# Reading a minibinder interface on malonate decarboxylase holo-ACP synthase

Target, malonate decarboxylase holo-ACP synthase from Actinomycetes: MAGPAMTAVRPHDLVRLAAPEALLTGGAPGWVGDALARAPWVVVRRATATAGRLAVGVRGAGRHQRHAAEAPPAAVAGVVVPERLRSPPHHGPATGPVCRTRALAALHDLGPALDARKLVWGPVGSVGFELATGQPATGPDSDLDLIVRVLELPDPGWAADLLGGLTDAAARVDCLLETPAGAVALAELAGGPAQVVLRTADGPRLVTPAQVRAMCARRAGPVGG

Starting minibinder, 88 residues: MKKEEAEKYLKEIVEELKEFRKEQKKEGFEKPSLGDHVYNEEEYEKDLDMIVEFYFSKILELDEDSSDEELERILNQIRQVKKAFIPF

The two are predicted to dock like this:
């Protein structure tokens, strides 16, 4: 069976598990079972998994509660991409907290401007997790973590312009540029650096922007012209 | 002063990452059963050392005339290093 998760998942995607017990083999820490019982959701990791499996991460309540696992396709019930989480849930104007935390308020406030830029973007990290699962994951000091998907590494001027639009938010905003070659922090690129940290499936790498662009061009495949 | 502030922050991030690994090992999460790309200890330490040296070289370019915005940008970049090693 080839569910949607097998052909479309990318780092940061959230996967709902029908069979979360599949992740409890191999001596998983005790908190993992509790976390999956509360929210049977995992995050797709930037990693190479055993063939036919998904590299995923289980988030616990504690800051250090992170468990790397692999999910078999049969355990997957659904996938939510960050791009579908761009606004907090809301049941009309009279409903309670749309913005329970500063990070959620930042998402609400920045969303229209990011949409106006016609970016492919979405929240990740604790904000994305809370929005997908309905379980509180953000706290008073949580950052708003965003991704912006791009086909190639933008120039530093573009990055600086976007970064400038994120500085007056209710919470600190961290933004990753997701490229075909991996991810680069927006704030790092905005500085016009000789090298950047590229997040890859083999770990972070120190590379030049030109190297990233060359890698993106190879992964985009041959294009006539 | 700005240089010293950034150096202190970088050292704090490095210590936090080391503490994170110690906590994972205490939980028994050190087996690379998942082919974890960052959990080979030698490769992890090598990658961390390389990136720390990179940011240290950026810190050396700060001086008392550097703007508050430049300092904040560097501190933000250092914070992003932590998230690169704890990605979810």
């Amino acid at each position: 069976m080839a569910g949607p998760a097998m052909t479309a998942v990318r780092p940061h995607d959230l996967v709902r598990l029908a069979a979360p017990e599949a992740l409890l083999t191999g001596g998983a820490p005790g908190w993992v079972g509790d976390a999956l019982a509360r929210a049977p959701w995992v995050v797709v990791r930037r990693a190479t998994a055993t063939a036919g499996r998904l590299a995923v991460g289980v988030r616990g309540a504690g800051r250090h509660q992170r468990h790397a696992a692999e999910a078999p396709p049969a355990a997957v019930a659904g996938v939510v991409v960050p791009e579908r989480l761009r606004s907090p849930p809301h049941h009309g104007p009279a409903t309670g907290p749309v913005c329970r935390t500063r990070a959620l308020a930042a998402l609400h406030d920045l969303g229209p401007a990011l949409d106006a830029r016609k970016l492919v973007w979405g929240p990740v990290g604790s904000v994305g997790f809370e929005l997908a699962t309905g379980q509180p994951a953000t706290g008073p000091d949580s950052d708003l973590d965003l991704i912006v998907r791009v086909l190639e590494l933008p120039d530093p001027g573009w990055a600086a312009d976007l970064l400038g639009g994120l500085t007056d938010a209710a919470a600190r905003v961290d933004c990753l540029l997701e490229t075909p070659a991996g991810a680069v922090a927006l704030a790092e690129l905005a500085g016009g650096p000789a090298q950047v940290v590229l997040r890859t499936a083999d770990g972070p790498r120190l590379v030049t922007p030109a190297q990233v662009r060359a890698m993106c061009a190879r992964r985009a495949g041959p294009v006539g012209g | 002063m700005k240089k010293e502030e950034a150096e202190k922050y970088l050292k704090e991030i490095v210590e936090e990452l080391k503490e994170f690994r110690k906590e994972q090992k205490k939980e028994g999460f050190e087996k690379p059963s998942l082919g974890d790309h960052v959990y080979n200890e030698e490769e992890y330490e090598k990658d961390l050392d390389m990136i720390v040296e990179f940011y240290f070289s950026k810190i050396l370019e700060l001086d008392e005339d550097s703007s508050d915005e430049e300092l904040e940008r560097i501190l933000n970049q250092i914070r992003q290093v932590k998230k690169a090693f704890i990605p979810f």

The target site combines a basic stretch (Arg63, His64, Arg66), an acidic cluster (Asp143, Asp145, Asp174) and a hydrophobic patch (Val197, Pro204, Leu206). The binder meets it with three helices and their adjoining loops. All structures and binding changes here are computed predictions, not experimental observations.

Each variant carries replacements in the binder and is compared with the reference, the best design so far.

## 1. Leu34Trp + Ile51Trp

What do tryptophans in the first loop and helix 2 do?

Prediction: The effect is negative, so the starting design remains the reference. Trp51 reaches further across the hydrophobic patch, but Trp34 loses leucine's contacts with target Ala68 and Ala69. The hydrogen bond from binder Tyr55 to target Glu188 also disappears.

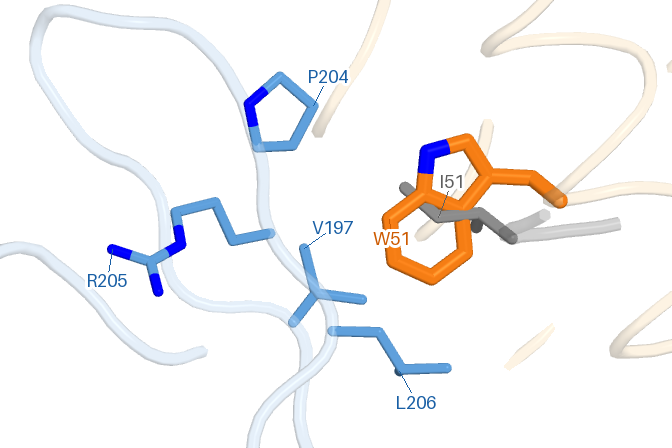
Ile51Trp, with the old side chain gray, the new one orange, and target Val197, Pro204, Arg205 and Leu206 blue. Dashes in these pictures mark polar contacts in a single prediction; a bond that most other predictions lack is treated as absent in the text.

## 2. Leu34Asn + His37Val

What if one loop position turns polar and another hydrophobic?

Prediction: The effect is roughly neutral, and the reference stays. Both positions lose their contacts, including the hydrogen bond from binder His37 to the target Ala201 backbone. The binder shifts, and new contacts with target Asp202 and Arg199 may compensate.

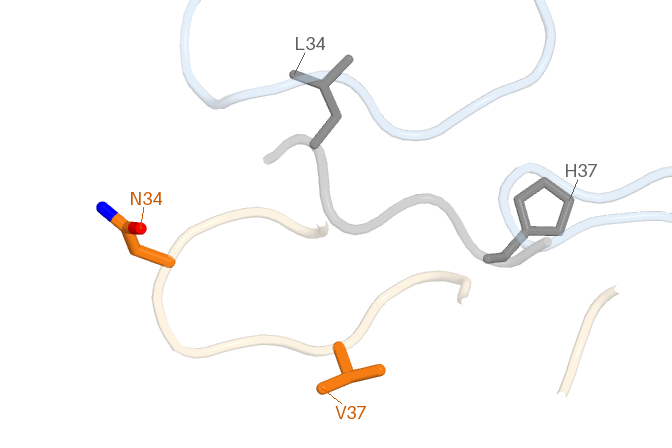
Leu34Asn + His37Val, with the old binder overlaid on the new pose and no target residue near enough to draw.

## 3. Leu34Ile + His37Glu

How do isoleucine and glutamate fare at the same positions?

Prediction: This pair has a negative effect and is dropped. The binder shifts, Ile34 only grazes target Thr48, and Glu37 finds no lasting partner. An acid may be unwelcome near target Asp202, which the histidine touched.

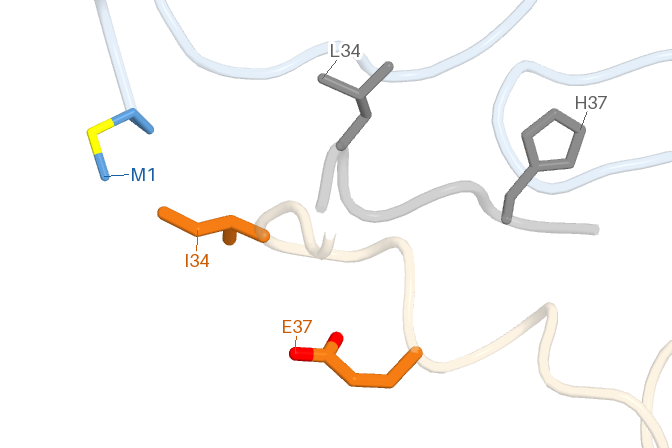
Leu34Ile + His37Glu and target Met1, with the old binder overlaid on the new pose.

## 4. Phe54Leu + Gln80Trp

What follows from shrinking a helix 2 residue and enlarging one in helix 3?

Prediction: The effect is strongly negative, and neither replacement is kept. In the reference, Phe54 lies against target Gln195 and Leu206, while Gln80 hydrogen-bonds to target Asp174. The variant cannot be placed reliably on the target, so lost packing and crowding by tryptophan are only possible explanations.

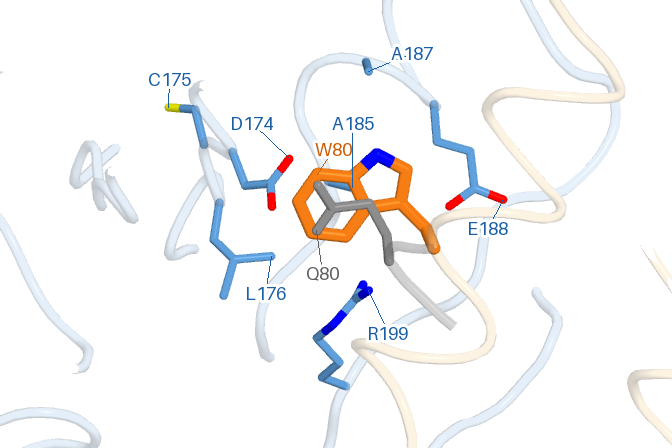
Gln80Trp with target residues including Asp174, Ala185, Glu188 and Arg199.

## 5. Phe20Glu + Tyr55Phe

What happens when helix 1 gains an acid and helix 2 loses a hydroxyl?

Prediction: A negative effect leaves the reference unchanged. Glu20 stays against target His64 and adds a hydrogen bond to it, but Phe55 cannot make tyrosine's bond to target Glu188. That loss may outweigh the gain.

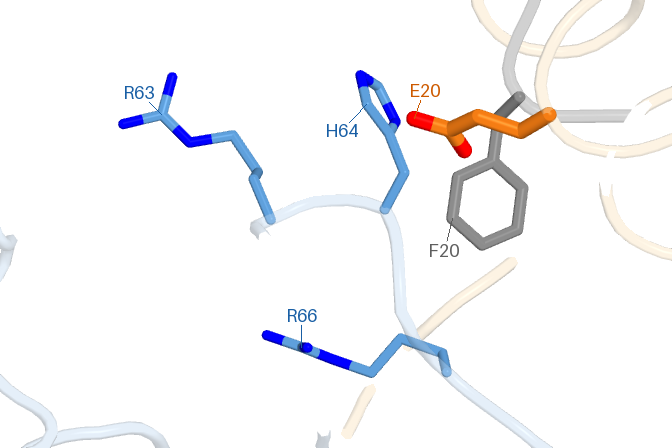
Phe20Glu beside target Arg63, His64 and Arg66.

## 6. Phe85Met + Ile86Thr

How does the end of helix 3 respond to methionine and threonine?

Prediction: The effect is negative, and the pair is set aside. Met85 only brushes target Pro204, where the aromatic ring probably offers a better packing surface. Position 86 has no stable target contact before or after.

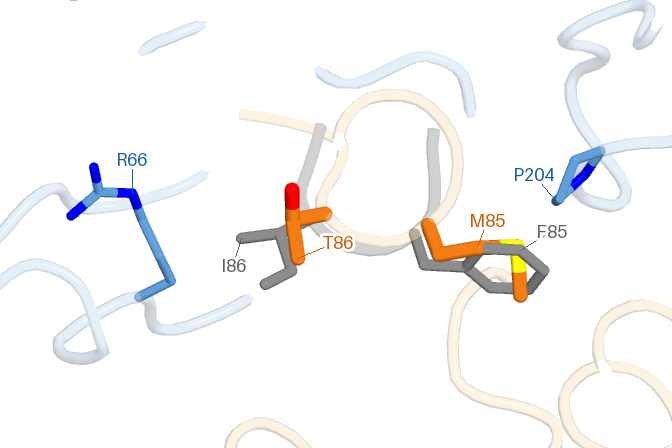
Phe85Met + Ile86Thr with target Arg66 and Pro204.

## 7. Phe29Lys + Asp47Tyr

What comes of a lysine in the first loop and a tyrosine in helix 2?

Prediction: Together they have a negative effect and are not retained. Lys29 makes only glancing contacts where phenylalanine rested on target His67 and Ala68. Tyr47 adds little, and binder Ile51 loses contact with target Val197, so disturbed helix 2 packing may contribute.

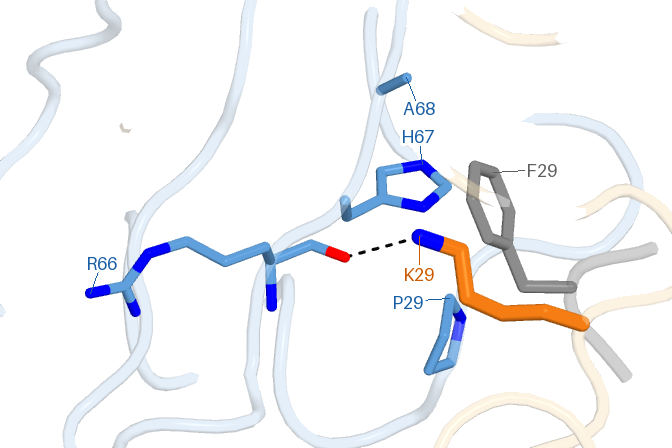
Phe29Lys near target Pro29, Arg66, His67 and Ala68.

## 8. Glu16Gln + Phe29Ser

What if helix 1 loses a charge and loop position 29 becomes small and polar?

Prediction: The effect is positive, and this variant becomes the reference. Gln16 gives up the salt bridge to target Arg63, and Ser29 trades packing against target His67 and Ala68 for a faint touch on target Pro29. These losses do not explain the improvement.

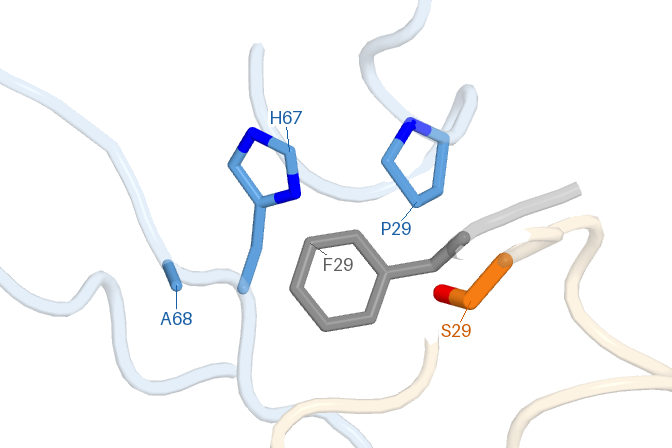
Phe29Ser with target Pro29, His67 and Ala68.

## 9. Phe20Asp + Asp36Asn

What results from adding an acid to helix 1 and removing one from the first loop?

Prediction: The effect is strongly positive, and both replacements join the reference. Asp20 retains contact with target His64 and forms a salt bridge with target Arg63. Position 36 leaves target Arg45 and Arg46, making a backbone-to-backbone hydrogen bond with target Ala201 and another hydrogen bond to target Asp202.

A neutral amide plausibly suits that acidic neighbor, which would repel aspartate. Binder Gln16, Gln24 and Ser29 also gain contacts, and this variant alone cannot divide the credit.

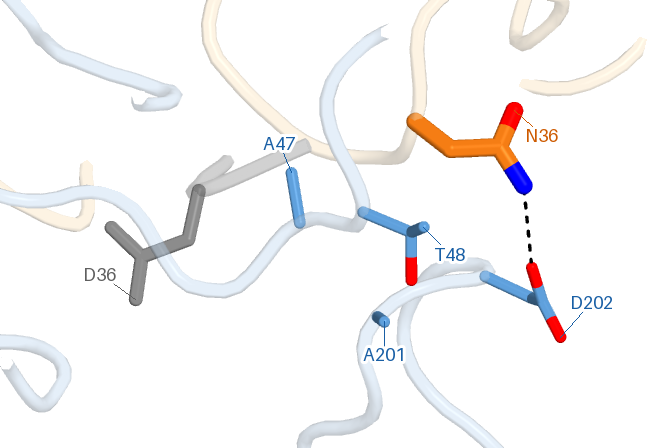
Asp36Asn with target Ala47, Thr48, Ala201 and Asp202, the old binder overlaid on the new pose.

## 10. Gly35Asp + Ala84Asp

How do aspartates in the first loop and helix 3 fare?

Prediction: Their effect is negative, so the reference holds. Asp84 gains a salt bridge to target Arg199 and Asp35 touches target Arg46, but binder Asn36 loses both its hydrogen bonds. Glycine may allow a loop shape that aspartate disfavors.

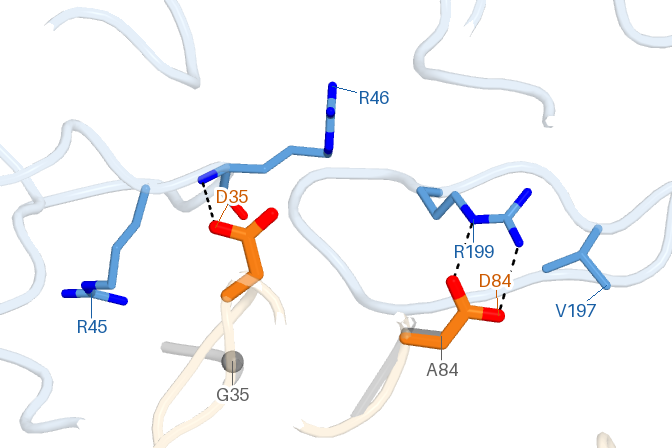
Gly35Asp + Ala84Asp with target Arg45, Arg46, Val197 and Arg199, the old binder overlaid on the new pose.

## 11. Tyr39Ala + Ile86Lys

What happens when a loop ring is removed and the tail gains a lysine?

Prediction: A large negative effect rules the pair out. Ala39 loses tyrosine's packing against target Asp202 and Gly203, and binder Gly35 and Asn36 lose backbone hydrogen bonds. Lys86 bonds to the backbone of target Arg63 but brings like charges together. Either change could be costly.

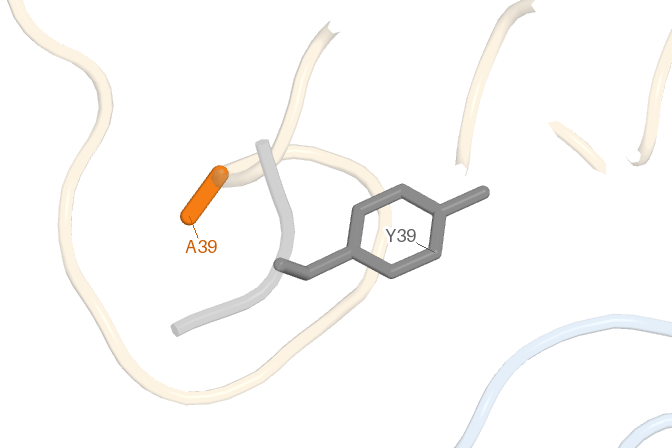
Tyr39Ala, with the old binder overlaid on the new pose and no target residue within drawing range.

## 12. Glu27Val + Ser29Tyr

What do valine and tyrosine do where helix 1 meets the loop?

Prediction: The effect is strongly negative, and the reference stands. Val27 cannot make glutamate's hydrogen bonds to target Trp31 and His64. Tyr29 leans on target Arg66 but loses serine's bond to target His67. The new packing seems a poor substitute for this polar network.

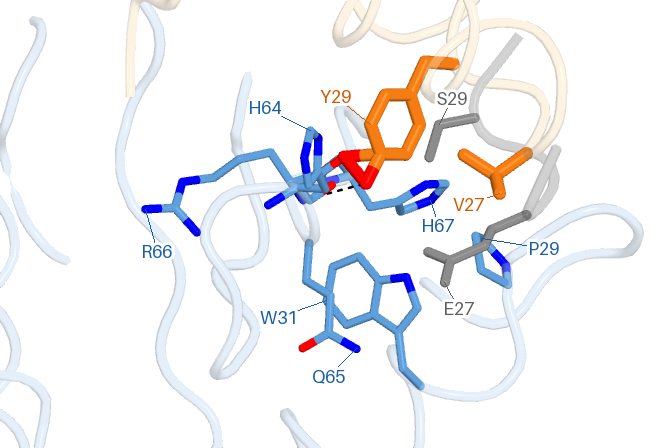
Glu27Val + Ser29Tyr with target residues including Trp31, His64, Arg66 and His67.

## 13. Asp20Val + Lys83Glu

What follows from a valine in helix 1 and a charge reversal in helix 3?

Prediction: The effect is negative, and neither is carried forward. Val20 keeps its packing but loses the salt bridge to target Arg63. Glu83 pairs with target Arg199 in place of lysine's bridges to target Asp143, Asp145 and Asp174, a cluster that likely repels it.

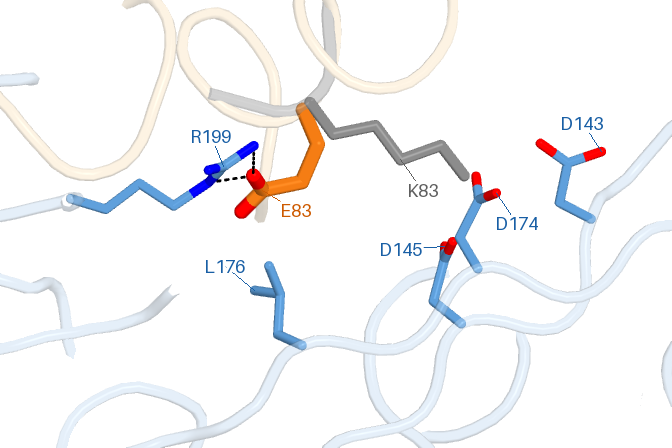
Lys83Glu with target Asp143, Asp145, Asp174, Leu176 and Arg199.

## 14. Asp20Met + Gln77Asn

How does methionine in helix 1 combine with a shorter amide in helix 3?

Prediction: The combination has a negative effect and is discarded. Met20 touches target Arg63 and His64 without a salt bridge. Asn77 still meets target Glu188 but loses the hydrogen bond to the target Ala187 backbone, perhaps for lack of reach.

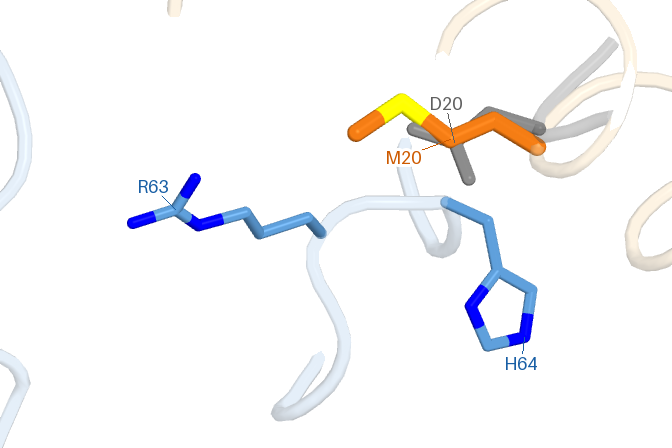
Asp20Met beside target Arg63 and His64.

## 15. Asp20Phe + Asp68Glu

What if phenylalanine returns to position 20 while a helix 3 acid lengthens?

Prediction: The effect is about neutral, and the reference is retained. Phe20 exchanges the salt bridge for packing against target His64 and Arg66, while position 68 has no lasting target contact in either form. This suggests that Asp20 is dispensable and that Asn36 may matter more in variant 9.

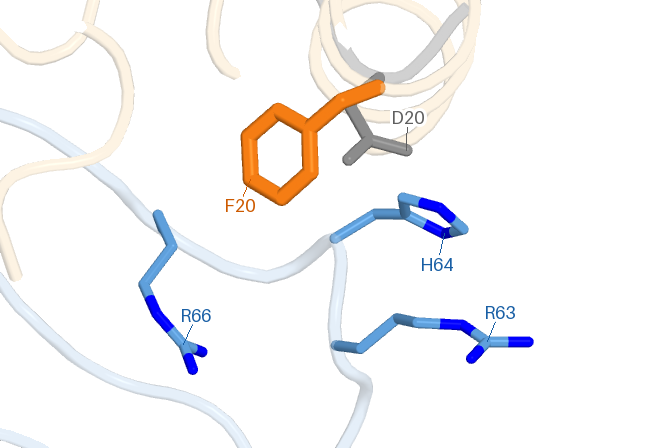
Asp20Phe beside target Arg63, His64 and Arg66.

## The final design

The best design is variant 9, carrying Glu16Gln + Phe20Asp + Phe29Ser + Asp36Asn. Relative to the start, the predicted effect is strongly positive, and the interface is modelled with confidence.

Final sequence: MKKEEAEKYLKEIVEQLKEDRKEQKKEGSEKPSLGNHVYNEEEYEKDLDMIVEFYFSKILELDEDSSDEELERILNQIRQVKKAFIPF

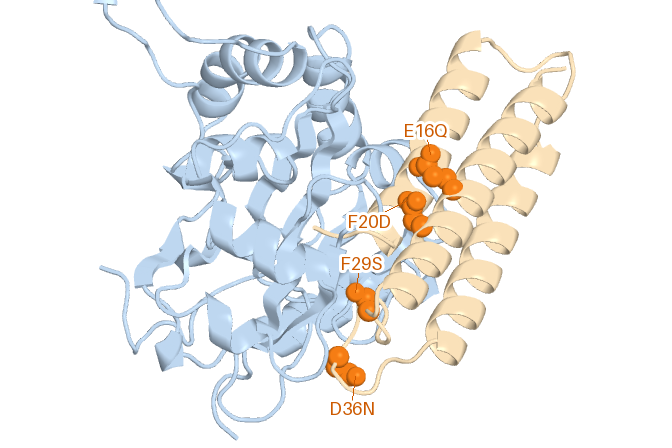
The final complex, with the target pale blue, the binder pale orange and side chains that differ from the start as orange spheres.

## What this target wants from a binder

Because replacements come in pairs, preferences at single positions are inferences. On binder helices 2 and 3, the predictions favor hydrophobic Ile51, Phe54 and Phe85 against the target's hydrophobic patch, positive Lys83 at its acidic cluster, and hydrogen-bonding side chains at Tyr55, Gln77 and Gln80. Binder Phe88 also packs extensively, though it is never varied.

Along binder helix 1 and the following loop, they favor polar Glu27, small Ser29, flexible Gly35, neutral Asn36 and aromatic Tyr39. Position 20 accepts aspartate or phenylalanine.

They disfavor variants with bulk at binder position 80, an acid at 83 or a lysine near target Arg63, and those that gain a contact at the expense of the loop's hydrogen bonds to target Ala201 and Asp202.